# Reshaping a minibinder against Microbacterium uridine kinase

The starting design is a 63-residue minibinder that lays its third strand, a loop and a helix against uridine kinase from Microbacterium. Every structure, and every gain, loss or lack of change described here, comes from computation rather than measurement.

Target: MRDTSATAVFDALVADITQHYGRGRILVAIEGPSAEATARFADDLAGAIRAQGRSANRASAHGDAYRPDEDDTALRATLAEFRKEDGDGYLLVDGRFLLSPRLRGAWHFRVWLEGDVPLSPESYAEQVKYVRDEAPRGQADAIYDVTTPDGPKRIWSDSC

Starting design: MLKFRLIVEHKSGRIFDFRVEIDEDGDLFISLPFEQLQNLSDDEVEFIEEVIEMLEEYAEEQR

Structure prediction before any mutation:
């Protein structure tokens, strides 16, 4: 027995994206609480896009810092190569710090994922400061709660 | 294995719901709901760091 609620969520997200970005070379960022969560979400979204007969490509970009001096040359080259190709299509990039000031302007559509954030000794201070200082959630076009990976739920943030 | 939630209130009124696991090897895993990291003051950031340090000390003492 398949759970169709997740399928409906991703179909709705595809409709949301394609409503404004139905043509061209479209760049989509997926950022959230963990590499596993963002990769899972991006793979499922890519599948939903492809199920509608549209081209969807995948990339990952998990930088160590959100600061202006972080080297993102490889990511920017990937985005540039995708934008040069002919035909309509989507590039879904899962990653870390994608909605930071240095990168937030690169995306046509930005997805923020909510869930449990691991507070590891190696990176918890950087993650906490990023979220506090840059407010990446506020930069997103769509927000989902992925605490339960099999059942992502759209969060509507109309009150601010 | 020890698994619990630590729900604490900062003097600002903010609530932090820490999810804590100490596995059979004594390794500590801590997480917070990502939404609880929004718009933190400097005091709130330091508070989170202090709670993490307290949990690290607790896990070490359980050896």
């Amino acid at each position: 027995m398949r759970d169709t609620s997740a399928t409906a969520v991703f179909d709705a997200l595809v409709a949301d994206i394609t409503q404004h970005y139905g043509r061209g070379r479209i760049l989509v960022a997926i950022e959230g609480p963990s590499a596993e969560a963002t990769a899972r979400f991006a793979d499922d979204l890519a599948g939903a896009i492809r199920a509608q007969g549209r081209s969807a490509n995948r990339a990952s970009a998990h930088g160590d810092a959100y600061r202006p001096d972080e080297d993102d040359t490889a990511l920017r080259a990937t985005l540039a190569e995708f934008r040069k190709e002919d035909g309509d299509g989507y590039l879904l990039v899962d990653g870390r710090f994608l909605l930071s000031p240095r990168l937030r302007g690169a995306w046509h559509f930005r997805v923020w994922l909510e869930g449990d954030v691991p507070l590891s000794p190696e990176s918890y201070a950087e993650q906490v400061k990023y979220v506090r200082d840059e407010a990446p959630r506020g930069q997103a076009d769509a927000i989902y709660d992925v605490t339960t990976p099999d059942g992502p739920k759209r969060i509507w943030s109309d009150s601010c | 294995m020890l698994k619990f939630r630590l729900i604490v209130e900062h003097k600002s009124g903010r609530i932090f719901d820490f999810r804590v696991e100490i596995d059979e090897d004594g390794d500590l895993f801590i997480s917070l709901p990502f939404e609880q990291l929004q718009n933190l003051s400097d005091d709130e950031v330091e508070f989170i760091e202090e709670v993490i340090e307290m949990l690290e000390e607790y896990a070490e003492e359980q050896r």

The binder's Ile30 and Leu32 form backbone hydrogen bonds with Leu119 and Val117 in a target loop. Binder Phe34 nestles nearby, while Val45, Glu49 and Ile52 lie along the target helix carrying Tyr124 and Val128. Salt bridges link binder Arg19 and Asp42 to target Asp116 and Arg132, respectively.

Below, residues numbered above 100 belong to the target, and the rest to the binder unless stated otherwise. Each step modifies the running best, initially the starting design.

## Step 1: R19Y

Arg19, on the second strand, pairs with Asp116. Tyrosine here is predicted to impair binding, so arginine stays. The variant has no reliable pose to inspect, but losing the positive charge is a plausible cause.

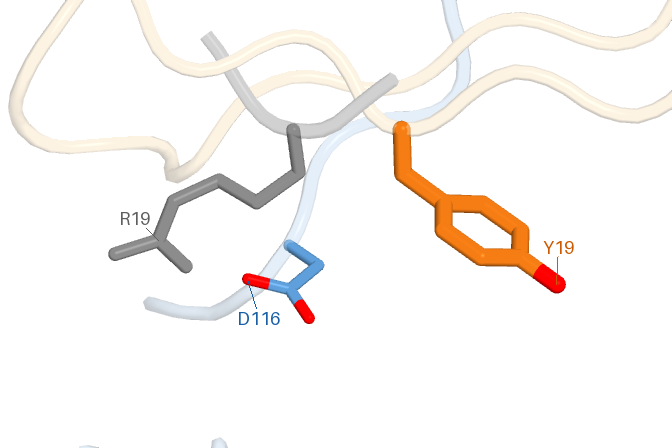
R19Y near Asp116, with the old side chain in gray, the new one in orange and target residues in blue. Each close-up shows one of several predicted models, with close polar atoms joined by dashes; the text counts only contacts that most of the models share.

## Step 2: Q38Y

Gln38, in the loop, only grazes Glu114, Val131 and Arg137. The substitution is predicted to be beneficial and joins the running best. Tyrosine packs against all three and hydrogen-bonds to Trp112 and Glu114, probably using space that glutamine left unfilled.

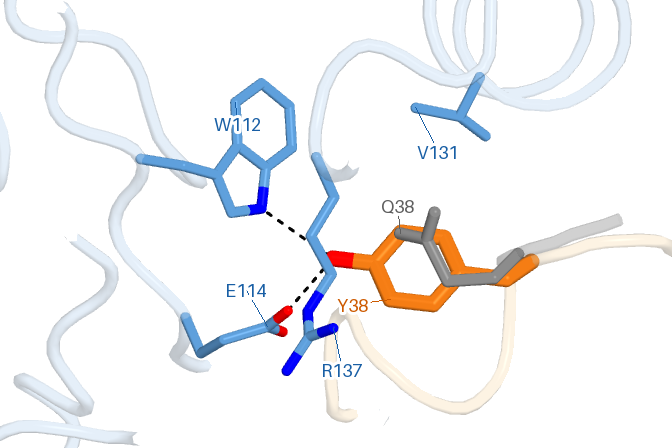
Q38Y with target Trp112, Glu114, Val131 and Arg137.

## Step 3: F34Y and Y58F

Phe34 touches the target's Gly32, Pro33, Trp112, Val117, Gln127 and Val131, and its backbone bonds to Gly115. Tyr58, on the helix, has no lasting target contact.

Together the substitutions are predicted to stabilize the complex, and both carry forward. Tyr34 keeps those contacts and adds a hydrogen bond to Gln127, while Phe58 stays off the interface. The added hydroxyl may explain the gain, though neither change is tested alone.

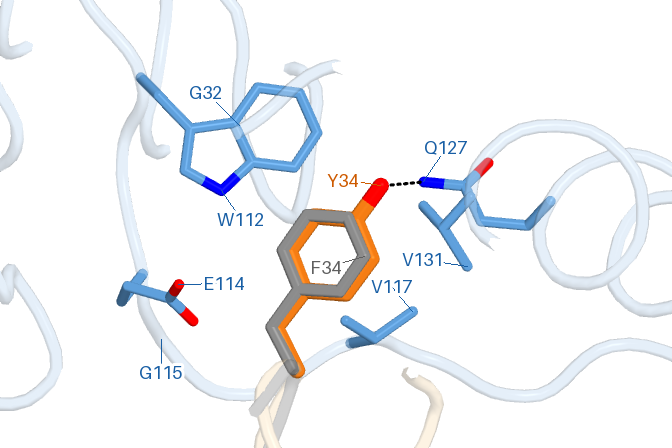
F34Y amid target residues including Trp112, Val117, Gln127 and Val131.

## Step 4: L32F

Leu32, just past the third strand, packs against Leu119 and shares a backbone hydrogen bond with Val117. Phenylalanine is predicted to be strongly deleterious and is dropped. The ring reaches Tyr124, but the backbone bond disappears and neighboring contacts shift, suggesting that it fits awkwardly here.

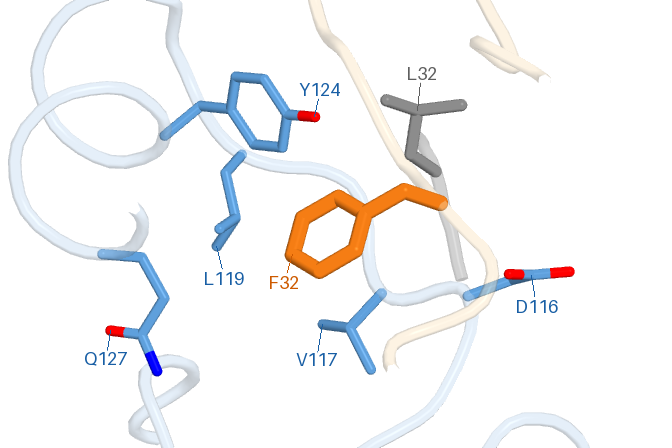
L32F near target Val117, Leu119 and Tyr124.

## Step 5: R19A

This step shortens Arg19, the partner of Asp116, to alanine. Predicted binding suffers, and the running best is unchanged. Ala19 makes no persistent contact with the target. With both a large and a small uncharged replacement faring worse, the salt bridge seems to matter.

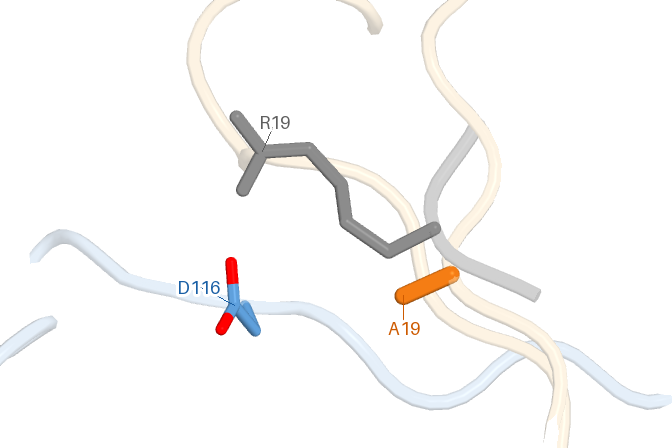
R19A beside target Asp116.

## Step 6: L32V and Y34A

Leu32 meets Val117 and Leu119, while Tyr34 has broad contacts that include Trp112, Gln127 and Val131. Shrinking both is predicted to destabilize the complex severely, so neither change is kept. Val32 preserves leucine's contacts, but Ala34 retains only the backbone bond to Gly115. The missing ring is the likelier cause, although valine may contribute.

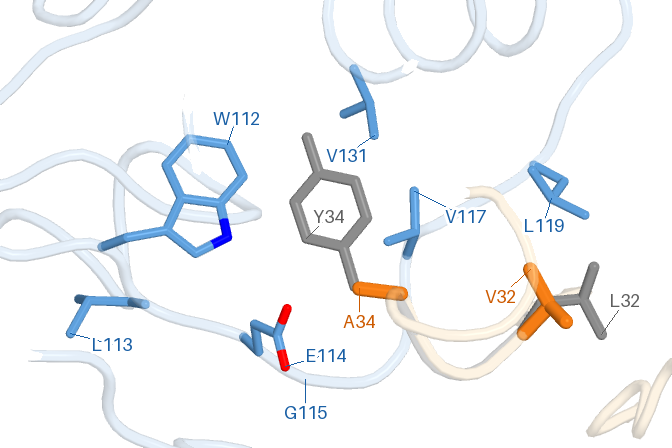
Y34A and L32V with target residues including Trp112, Val117, Leu119 and Val131.

## Step 7: Y38L

Tyr38 hydrogen-bonds to Trp112 and Glu114 and packs against Glu114, Val131 and Arg137. Leucine is predicted to improve binding greatly and enters the running best.

Leu38 itself touches only Ala135. Tyr34, however, leaves the target's Gly32 and Pro33, packs against Pro136 and Arg137, and hydrogen-bonds to the Arg137 backbone. Leucine may free room for this arrangement, a reminder that a substitution can act through its neighbors.

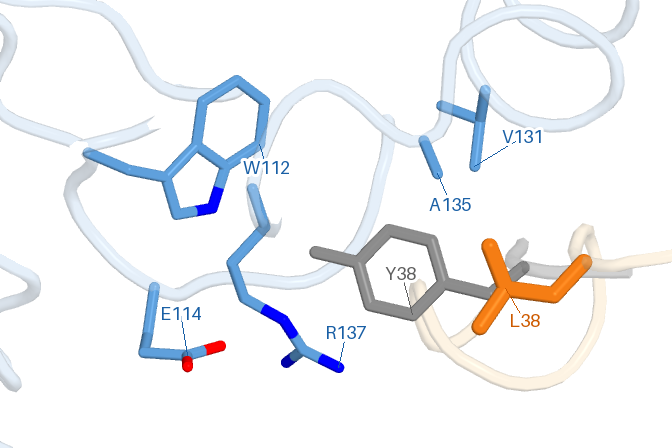
Y38L with target Trp112, Glu114, Val131, Ala135 and Arg137.

## Step 8: S31G and Y34F

Ser31, on the third strand, rests against Asp116. Tyr34 now packs among Trp112, Val117, Val131, Pro136 and Arg137, bonding to the last one's backbone.

The pair is predicted to be highly deleterious and is set aside. No dependable pose emerges. Glycine could loosen the strand, and phenylalanine lacks a hydrogen-bonding hydroxyl, but their effects cannot be separated.

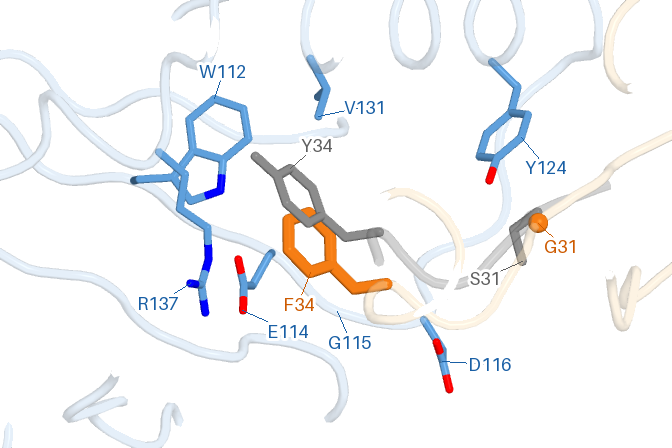
Y34F and S31G near target residues including Trp112, Asp116, Val131 and Arg137.

## Step 9: S31W and Y34M

The same two residues change, Ser31 against Asp116 and Tyr34 between Trp112 and Arg137. These substitutions are predicted to impair binding sharply and are discarded.

Trp31 spreads over Asp116, Val117 and Pro118. Met34 sits by the target's Gly32 and Pro33, away from Pro136 and Arg137, and Glu35 loses its salt bridge to Arg137. The extra strand contacts apparently cannot offset the loop's losses, though either substitution could be responsible.

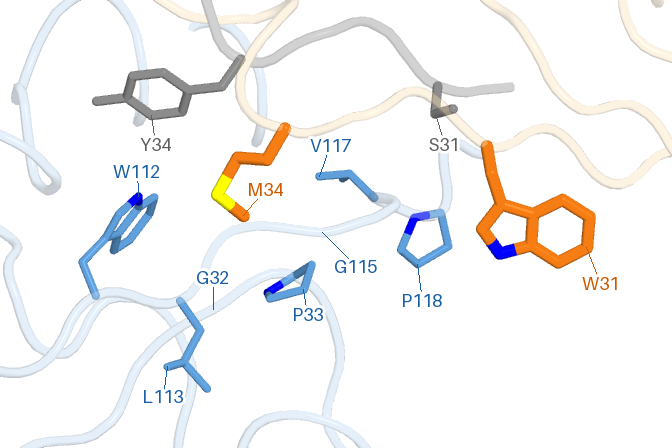
Y34M and S31W with target residues including Gly32, Pro33, Trp112, Val117 and Pro118.

## Step 10: L37I

Leu37, in the loop, covers a hydrophobic patch of Val117, Val128 and Val131. Its isomer isoleucine is predicted to destabilize the complex greatly, so leucine remains. There is no trustworthy pose, but branching closer to the backbone may suit this patch or the loop's shape poorly.

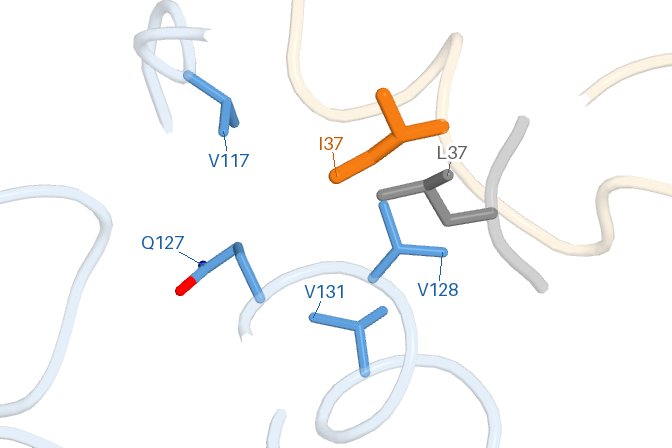
L37I beside target Val117, Gln127, Val128 and Val131.

## Step 11: V45N

Val45, on the helix, packs against Val128 and Arg132. A large drop in predicted binding follows, and valine is retained. Asn45 instead touches and hydrogen-bonds to Tyr124, while Tyr34 loses Val131 and Pro136. A polar amide probably suits valine's nonpolar contact poorly, favoring a shifted pose.

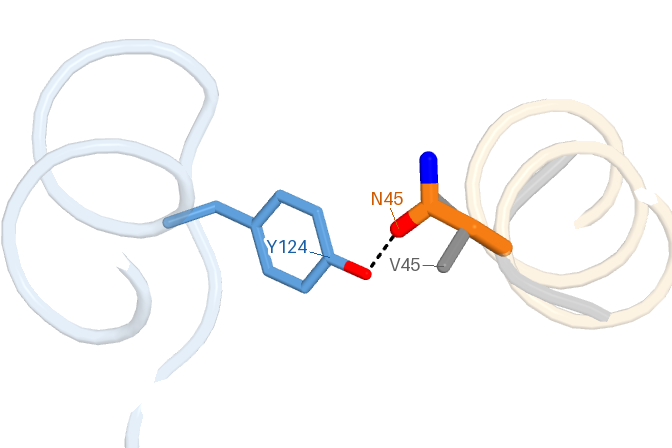
V45N near target Tyr124, with the old binder laid onto the new pose.

## Step 12: L32I and S41D

Leu32 contacts Val117 and Leu119, and Ser41, in the loop, merely brushes Arg132. The combination is predicted to be neutral, leaving the running best as it is. Ile32 reproduces leucine's contacts, and Asp41 forms no salt bridge despite the nearby arginine, which likely explains why little changes.

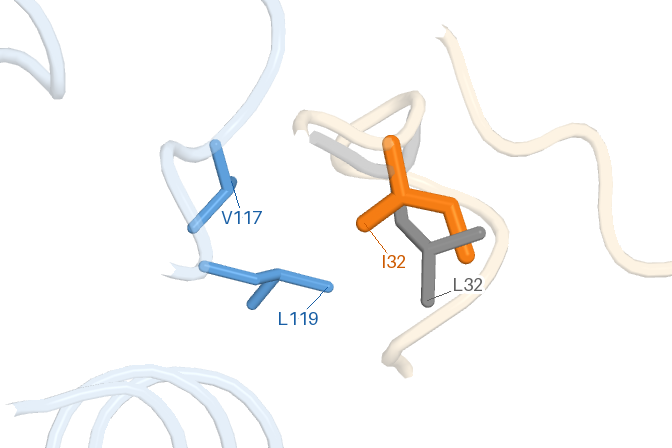
L32I with target Val117 and Leu119.

## Step 13: L38F

Leu38 rests on Ala135. Phenylalanine is predicted to be very deleterious and is not adopted. Phe38 packs against Arg137, while Tyr34 loses its Pro136 contact and its bond to the Arg137 backbone, and the Glu35 salt bridge breaks. Like tyrosine at this position, phenylalanine seems to compete with its neighbors for Arg137.

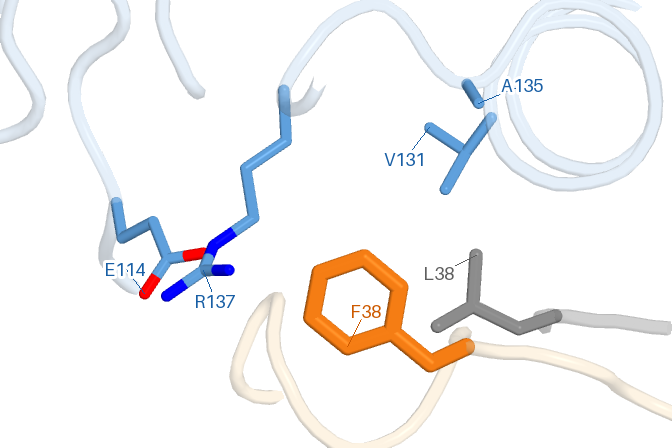
L38F with target Glu114, Val131, Ala135 and Arg137.

## Step 14: L32F and E35S

Leu32 lies against Val117 and Leu119, and Glu35, in the loop, pairs with Arg137. Changing both is predicted to impair binding heavily, and neither carries forward.

This time Phe32 keeps the Val117 backbone bond. Ser35 makes no sustained contact, and Tyr34 lets go of Pro136 and Arg137. The lost salt bridge may matter, but L32F alone fared badly on an earlier design and could share the blame.

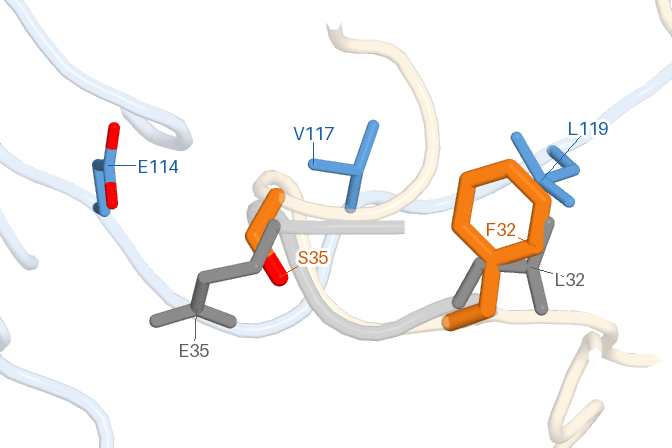
L32F and E35S with target Glu114, Val117 and Leu119, the old binder laid onto the new pose.

## Step 15: L32M and E49F

Leu32 again starts against Val117 and Leu119, while Glu49, on the helix, touches Tyr124. The pair is predicted to leave binding about the same, so the running best stands. Met32 matches leucine's contacts, and Phe49 covers Tyr124, Ala125 and Val128. The contacts do not explain why this broader packing brings no net gain.

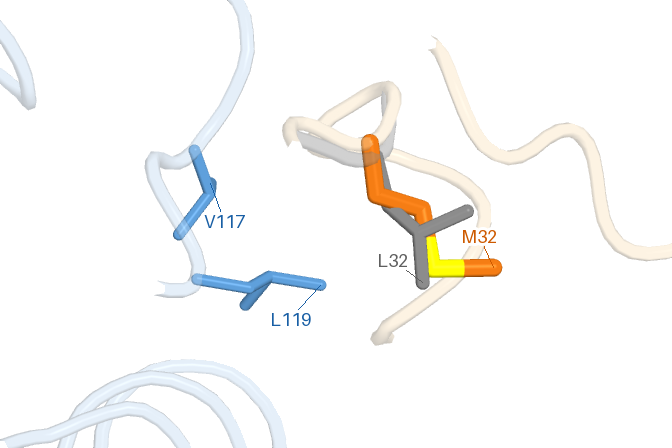
L32M with target Val117 and Leu119.

## Step 16: L40E

Leu40, in the loop, packs against Arg132. Glutamate is predicted to destabilize the complex substantially and is rejected. Although the charges look complementary, no convincing pose results. Leucine may be needed against the arginine's hydrocarbon stem, while Asp42 already supplies a countercharge.

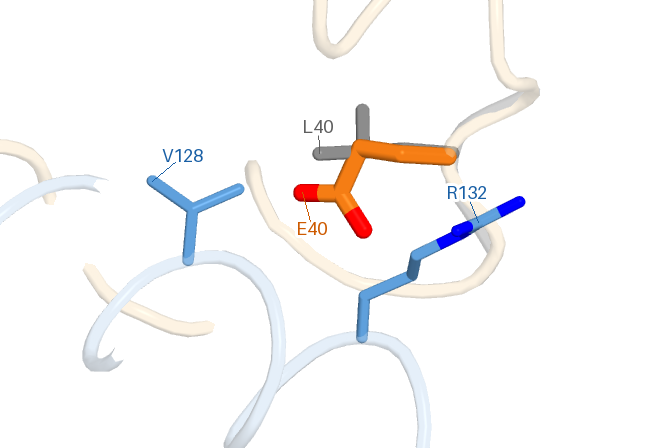
L40E near target Val128 and Arg132, with the variant laid onto the earlier design's pose.

## What this target wants from a binder

The overall best is the design from step 7, which differs from the start by F34Y, Q38L and Y58F. It is predicted to bind far better than the starting design, with a confidently modelled interface.

Final design: MLKFRLIVEHKSGRIFDFRVEIDEDGDLFISLPYEQLLNLSDDEVEFIEEVIEMLEEFAEEQR

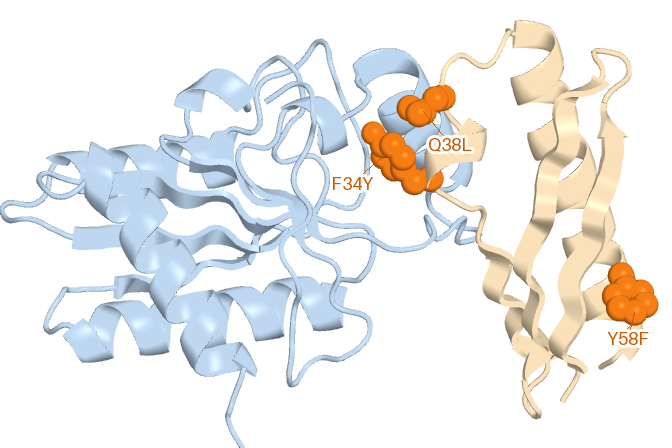
The final complex, with the target in pale blue, the binder in pale orange and side chains that differ from the start as orange spheres.

The predictions favor a binder whose backbone pairs with the target's Val117 and Leu119 through positions 32 and 30. Position 32 prefers a nonaromatic hydrophobic side chain: leucine serves, and isoleucine and methionine appear tolerated within paired substitutions.

In the loop, they favor tyrosine at 34, reaching from Trp112 to Arg137, with leucine at 38 leaving it room. Leu37, Leu40 and Val45 supply nonpolar packing against Val117, Val128, Val131 and the side chain of Arg132. Arg19 offers a useful positive charge to Asp116. Glu35, Asp42 and Ile52 also contact the target throughout the final model, but none is tested alone.

The changes to avoid, by these predictions, are phenylalanine at 32, aromatic rings in place of Leu38, isoleucine at 37, polar replacements at 40 or 45, and removing the charge at 19. Every pair that replaces Tyr34 also fares much worse. Judge a new contact by what it displaces as well as by what it adds.